User: The target is the polyhydroxyalkanoic acid system protein from Sphingomonadaceae.

Target sequence: MATPTIIEIPHNLGRDEARRRMAAGIGKLASHIPGGAATVTHSWPSQDQLSLTVTTMGVEVPCTVDAQDTRLRVTLQLPAMLGLMSGPIKAIVQKQGERLLLDKKPDQTA

Starting minibinder: SEEEVELQLAFTRYAIKAANGENNATEEEREAYKKARKKLSKILSPRGIKIYEAVLMVMYILLQ

Modelled complex:
Amino acid sequence: MATPTIIEIPHNLGRDEARRRMAAGIGKLASHIPGGAATVTHSWPSQDQLSLTVTTMGVEVPCTVDAQDTRLRVTLQLPAMLGLMSGPIKAIVQKQGERLLLDKKPDQTA
Amino acid sequence: SEEEVELQLAFTRYAIKAANGENNATEEEREAYKKARKKLSKILSPRGIKIYEAVLMVMYILLQ
Repeated sequence: MATPTIIEIPHNLGRDEARRRMAAGIGKLASHIPGGAATVTHSWPSQDQLSLTVTTMGVEVPCTVDAQDTRLRVTLQLPAMLGLMSGPIKAIVQKQGERLLLDKKPDQTA
Repeated sequence: SEEEVELQLAFTRYAIKAANGENNATEEEREAYKKARKKLSKILSPRGIKIYEAVLMVMYILLQ
């Protein structure tokens, strides 16, 4: 059984703004990933918790994003064939999130 | 390493453009894609690379 990859991304947005960013991201997913490359379904188990499932190549990759006051907690259920990539994926997503959410670079949200 | 992370971020931007059928990738993004794909092929099957690509694309778009 593959161990979930847990990524904690600090932010200084506050919970409400983080939630709005997550909702905006869902809209962007529809426009940037055509259904042939991957299918993304989503739900909101709670106001601040987003559940995604990325389906591609016949494989489902569940993802949960939990918006907290000072961080986002991202949980990825990587398939066993990507087990060796858990660390690299965590590092990449962590750095990306830090740049977007803490680094005071221009806001890239549409 | 930070260089590896930058390489994978450029790889992801290229993958997003390719999935949308766009041909406006920069030469830097195209080179990053080739380099990253070569590294990945040593570890992952072509199917595994596609899944990895999809995961990174989703995370990149979601966090922007």

Model: All structures and binding changes here come from computational prediction, with nothing measured in a laboratory.

User: What does R47W do to the binder?

Model: Predicted binding is about the same. In the binder's third helix, R47 rests against target M57 and hydrogen-bonds to its backbone. Tryptophan does both and also reaches target V59, to no evident benefit. The starting sequence remains the working design.

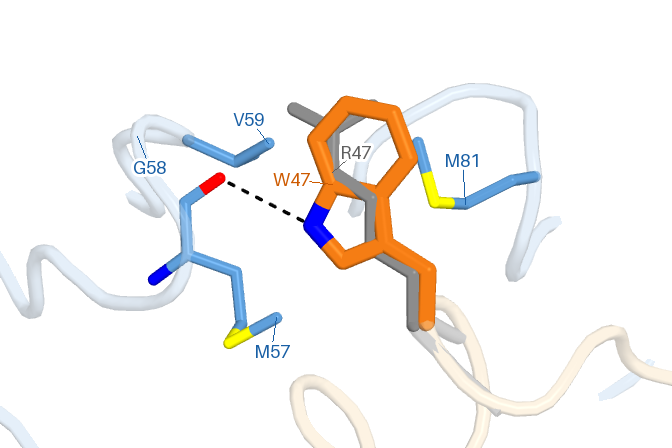
R47W beside target M57 and V59, with the old side chain gray, the new one orange and target residues blue. Each close-up shows one of several predicted models, with close polar atoms joined by dashes; the text counts only contacts that most of the models share.

User: And N20L with A54R?

Model: The prediction holds level. In the first helix, L20 still touches target H32 but loses asparagine's hydrogen bond to its backbone. In the third, R54 keeps target T56, reaches A37 and A38, and bonds to the A37 backbone. One bond may offset the other, and neither replacement is kept.

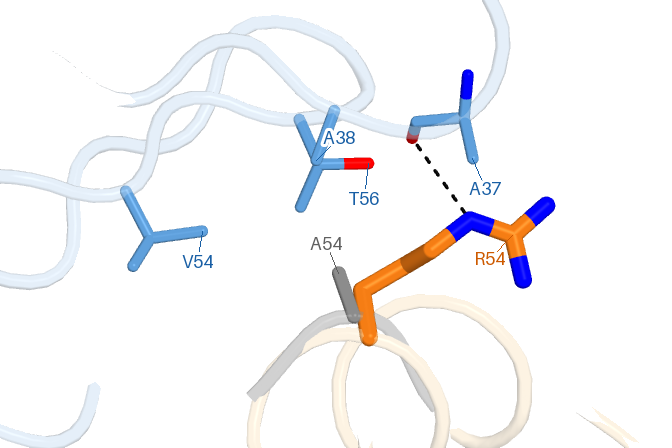
A54R with target A37, A38, V54 and T56.

User: What about G48E?

Model: It makes no appreciable predicted difference and is left out. Glycine in the third helix only grazes target M81 and L82, while glutamate settles against M81. A charged side chain may have little to gain from this nonpolar patch.

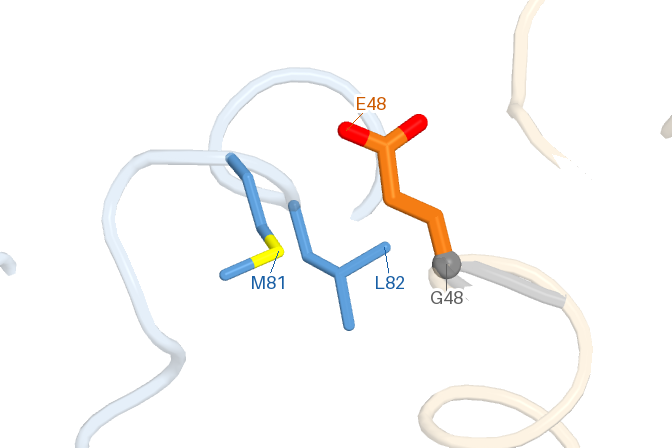
G48E near target M81 and L82.

User: How does A19V with V58I fare?

Model: This mutant is a comparable predicted binder, so the working design stands. V19 firms up a faint first-helix contact with target P34, and I58 in the third helix adds target I33 and V40 to L29 and V54. However, binder I61 loses target H32 and I33, and binder N20 loses its hydrogen bond, perhaps cancelling the extra packing.

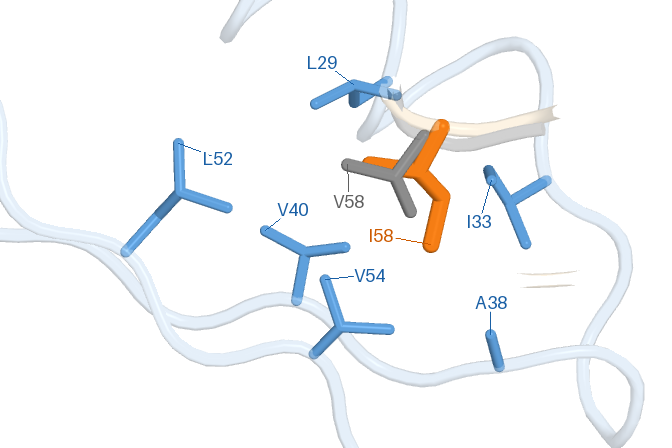
V58I among target L29, I33, V40 and V54.

User: What happens with M59F?

Model: It brings a predicted gain. Methionine in the third helix lies against target C63, L76 and V93, and phenylalanine keeps these while adding V74. The larger, more rigid ring probably fills this hydrophobic pocket better. M59F enters the working design.

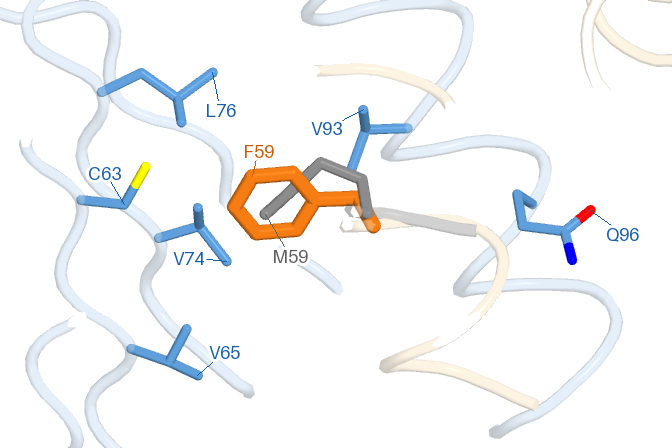
M59F among target C63, V74, L76 and V93.

User: And I16R together with L44I?

Model: The pair gives a predicted loss. I16 in the first helix brushes target H32, whereas arginine finds no lasting partner. In the loop before the third helix, L44 touches target L82 and M85, but isoleucine holds only L82. Binder L9 also loses target I92. Either replacement could be responsible, and both are dropped.

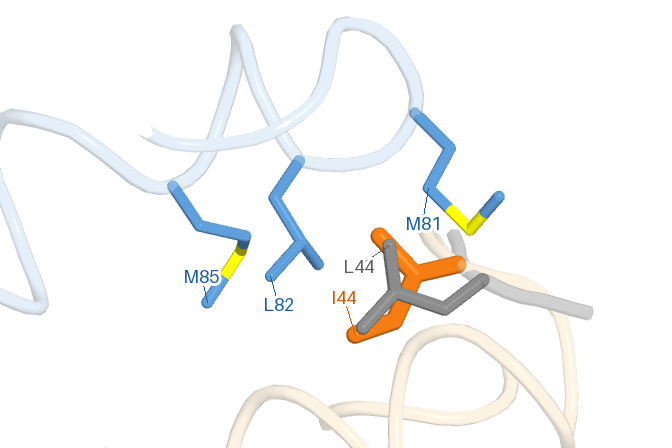
L44I beside target M81, L82 and M85.

User: What does L40D do?

Model: It causes a large predicted loss. Both side chains only skim target M85 from the second helix, so direct contacts explain little. Elsewhere, binder N20 loses its bond to target H32, and binder V58 loses target I33. Aspartate, charged and a poor helix former, may unsettle the binder's own fold.

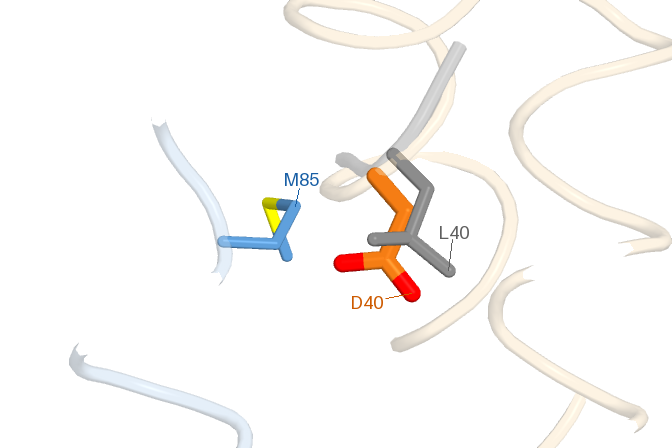
L40D near target M85.

User: How about E6Q with Q64R?

Model: That mutant is a poorer predicted binder. E6 in the first helix forms a salt bridge with target R99, while neutral glutamine only grazes K95 and R99. At the binder's end, R64 keeps the backbone hydrogen bond to target K28 and adds contact with L100. The missing salt bridge is a plausible cause, though it is not isolated.

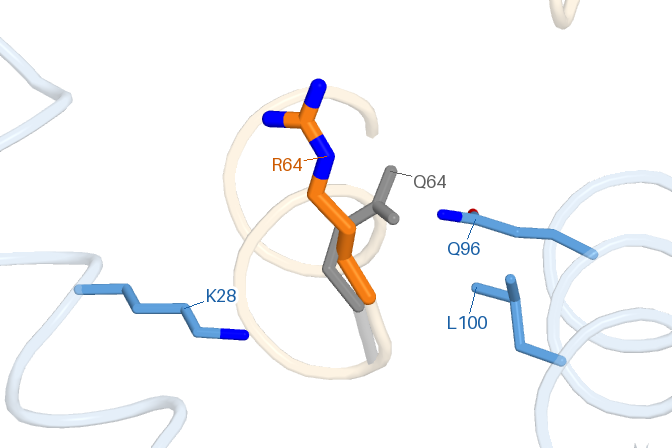
Q64R with target K28, Q96 and L100.

User: And Q8A with A19E?

Model: A predicted loss follows from these first-helix replacements. A8 retains glutamine's contact with target I92, but position 19 shifts from target P34, where alanine now sits, to A37. Binder L9 also loses target I92, and binder N20 its hydrogen bond. The effects of the two cannot be separated here.

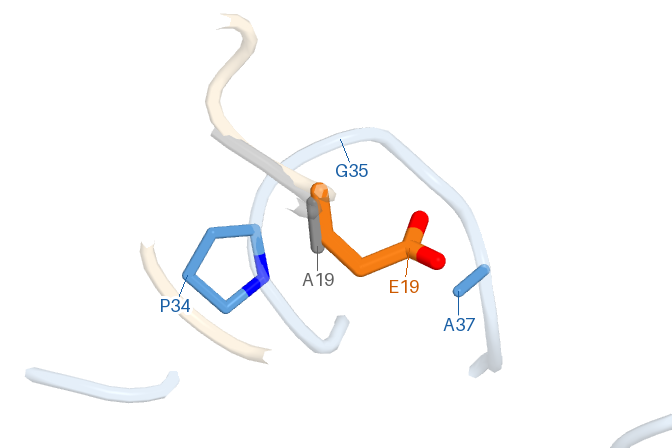
A19E beside target P34, G35 and A37.

User: What about A19Y alone?

Model: It makes a poorer predicted binder. Like glutamate, tyrosine trades target P34 for A37. Since valine keeps P34 in a mutant with no net change, a small side chain seems to fit best against this target loop. A19 stays.

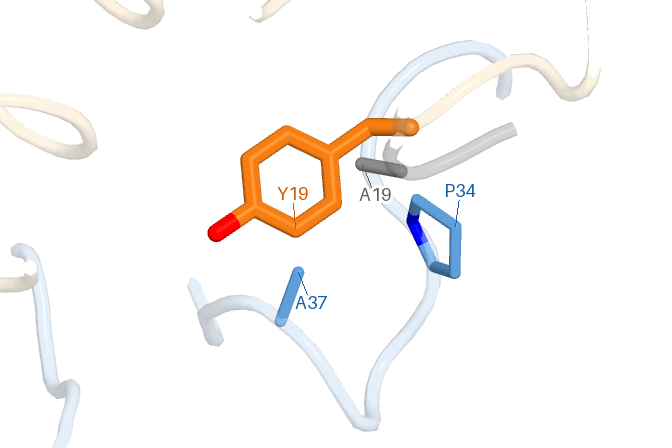
A19Y beside target P34 and A37.

User: How does Y52Q fare?

Model: The result is a predicted loss. From the third helix, tyrosine lies against target M85 and I89. Glutamine keeps I89 but exchanges M85 for L82, and several contacts shift elsewhere. A smaller, polar side chain probably covers this hydrophobic surface less well than the ring.

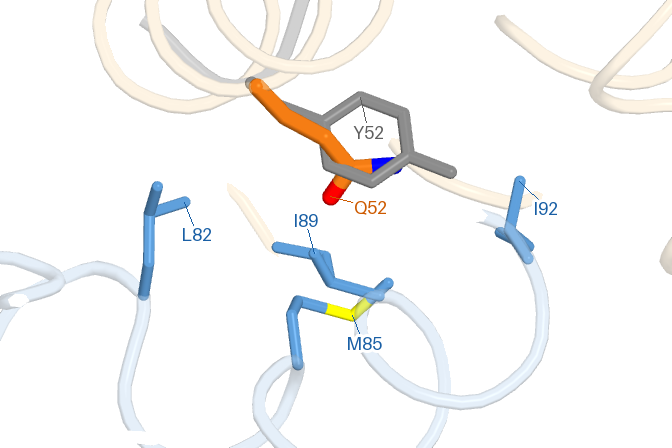
Y52Q with target L82, M85, I89 and I92.

User: What do V55I and L63P do together?

Model: They make a better predicted binder. In the third helix, I55 keeps target V61 and adds I89. Just beyond that helix, L63 makes only glancing contacts, whereas proline sits against target Q96, R99 and L100. Binder I16 and M57 also gain target P34, although binder F59 loses target C63. Fuller packing or a stiffer tail could explain the gain, and both replacements join the working design.

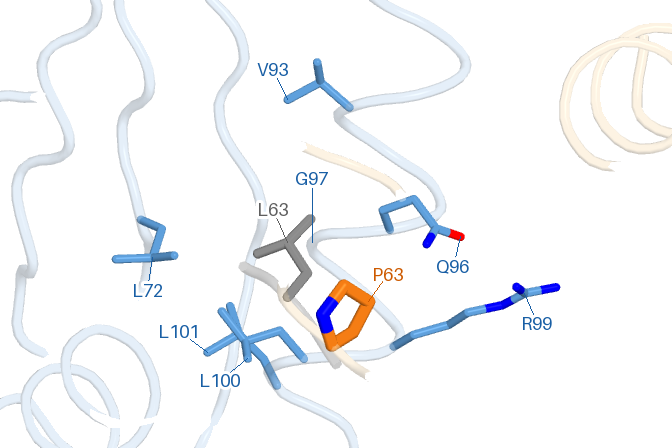
L63P with target residues including Q96, R99 and L100.

User: And K50H with L62S?

Model: This mutant shows a large predicted loss. Both positions are in the third helix. H50 keeps lysine's contact with target M57 and adds a hydrogen bond to T56. L62 nestles against target G25, I26 and L29, all of which the small, polar serine gives up. Losing that hydrophobic anchor is the likelier cause, though neither replacement is seen alone.

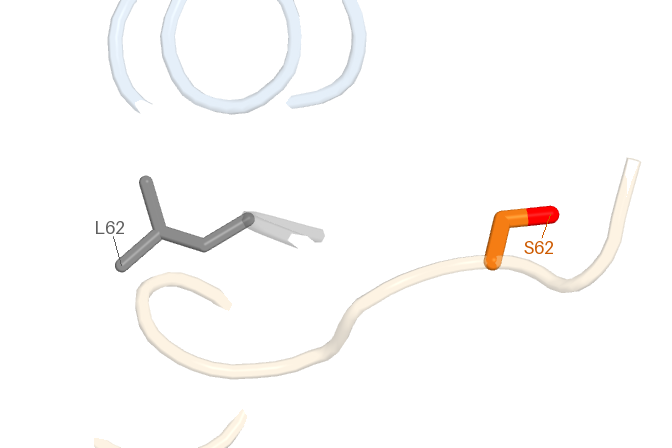
L62S, with the old binder laid onto the new pose and no target residue close enough to draw.

User: What about R47W with Y52A?

Model: It is a far poorer predicted binder. In the working design, R47 bonds to the backbone of target M57 and Y52 covers target M85 and I89. The mutant cannot be placed reliably, so its contacts are unknown. Because R47W alone is neutral in the starting design, suspicion falls on removing the tyrosine ring.

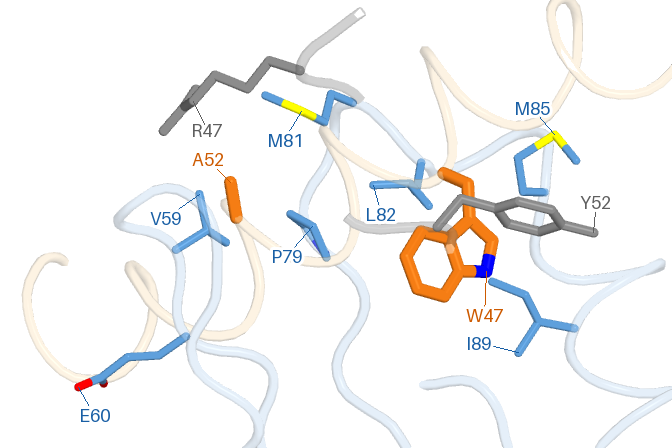
R47W and Y52A laid onto the earlier design's pose, near target V59, M81, L82, M85 and I89.

User: How does L44W do?

Model: The predicted loss is large. Tryptophan keeps the loop leucine's contact with target M85 and adds L84, but binder V5, I16 and L40 lose target A91, P34 and M85, respectively. The bulky ring may nudge the first two helices out of position, costing more than it adds locally.

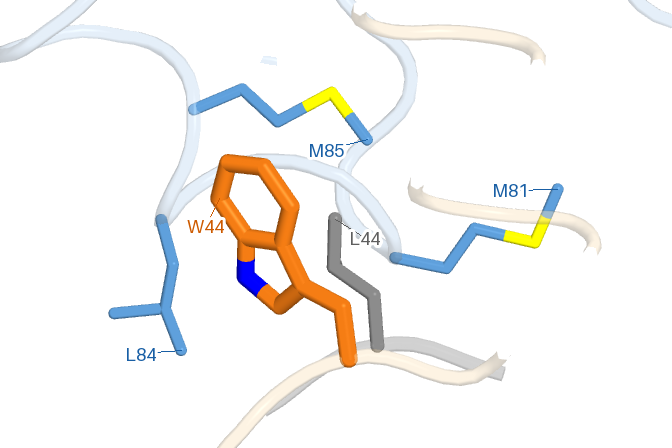
L44W beside target M81, L84 and M85.

User: And R47K?

Model: Lysine gives a predicted loss. It preserves the charge and the contact with target M57, but not the hydrogen bond to that residue's backbone. Tryptophan keeps this bond and is tolerated on its own, suggesting that the bond matters more than the charge.

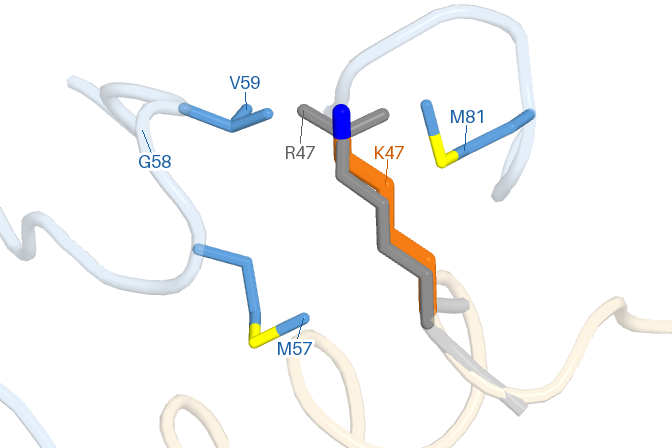
R47K with target M57, G58, V59 and M81.

User: What happens with L9I and Y52R?

Model: Together they yield a much poorer predicted binder. Binder position 9, in the first helix, keeps target Q96 but trades I92 for K95. R52 retains target M85 and I89 and adds L82, placing a charge among nonpolar side chains. Binder R13 also comes close to the like-charged target R99. Any of these could contribute, and neither replacement is kept.

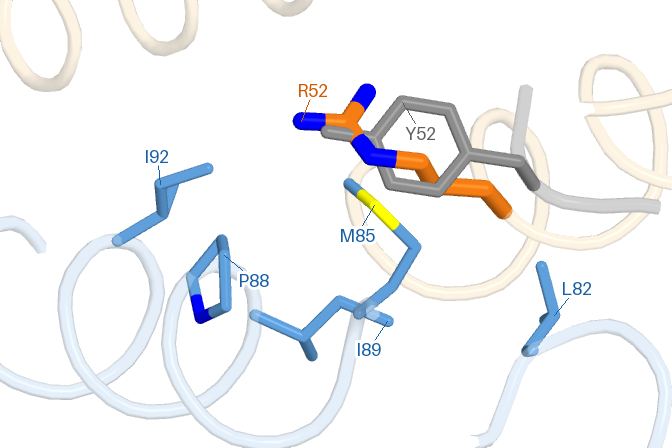
Y52R among target L82, M85, P88, I89 and I92.

User: How about E2D with A36V?

Model: The pair produces a predicted gain and is carried forward. Near the start of the first helix, E2 forms a salt bridge with target K95, which the shorter aspartate hardly reaches. Position 36 in the second helix has no stable target contact before or after. Binder V5 gains target I92, but the contacts do not really explain the gain or show which replacement supplies it.

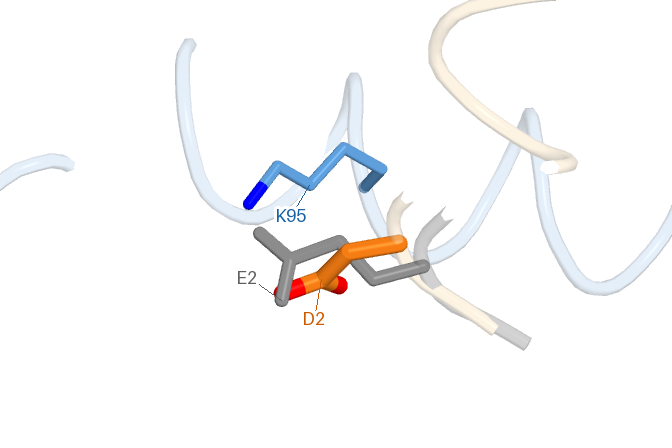
E2D near target K95.

User: Which design comes out best overall?

Model: The one carrying E2D, A36V, V55I, M59F and L63P, which is a far better predicted binder than the start and has a confidently modelled interface.

Its sequence: SDEEVELQLAFTRYAIKAANGENNATEEEREAYKKVRKKLSKILSPRGIKIYEAILMVFYILPQ

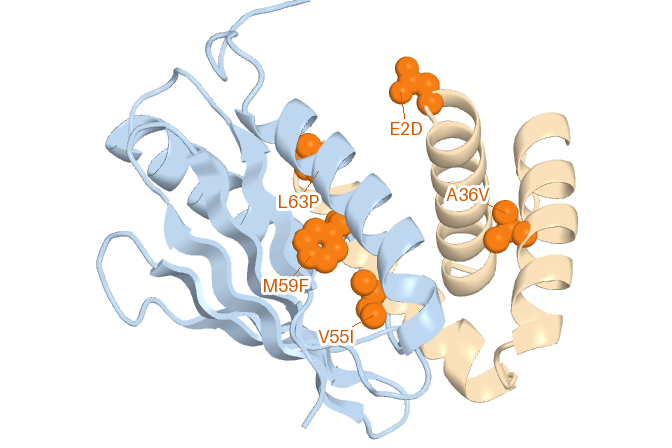
The whole final complex, with the target pale blue, the binder pale orange and side chains that differ from the start as orange spheres.

User: What does this target want from a binder?

Model: The predictions favor a largely hydrophobic face on the binder's third helix. That means an aromatic ring at 52 against target M85 and I89, phenylalanine at 59 by target V93, and probably leucine at 62 against target G25, I26 and L29. Binder I55 and P63 are favored as a pair, the first by target V61 and the second against Q96, R99 and L100.

Around that core, they favor a hydrogen-bond donor at 47 that reaches the backbone of target M57, leucines at 40 and 44 beside target M85, and a small residue at 19 against target P34. An acidic residue at 6 may also be worth keeping, and D2 with V36 helps for unclear reasons.

They argue against aspartate at 40, lysine at 47, bulky rings at 19 or 44, and mutants that put small or strongly polar side chains at 52 or 62. Extra bulk is favored where it appears to fill a pocket without displacing the rest of the modelled interface.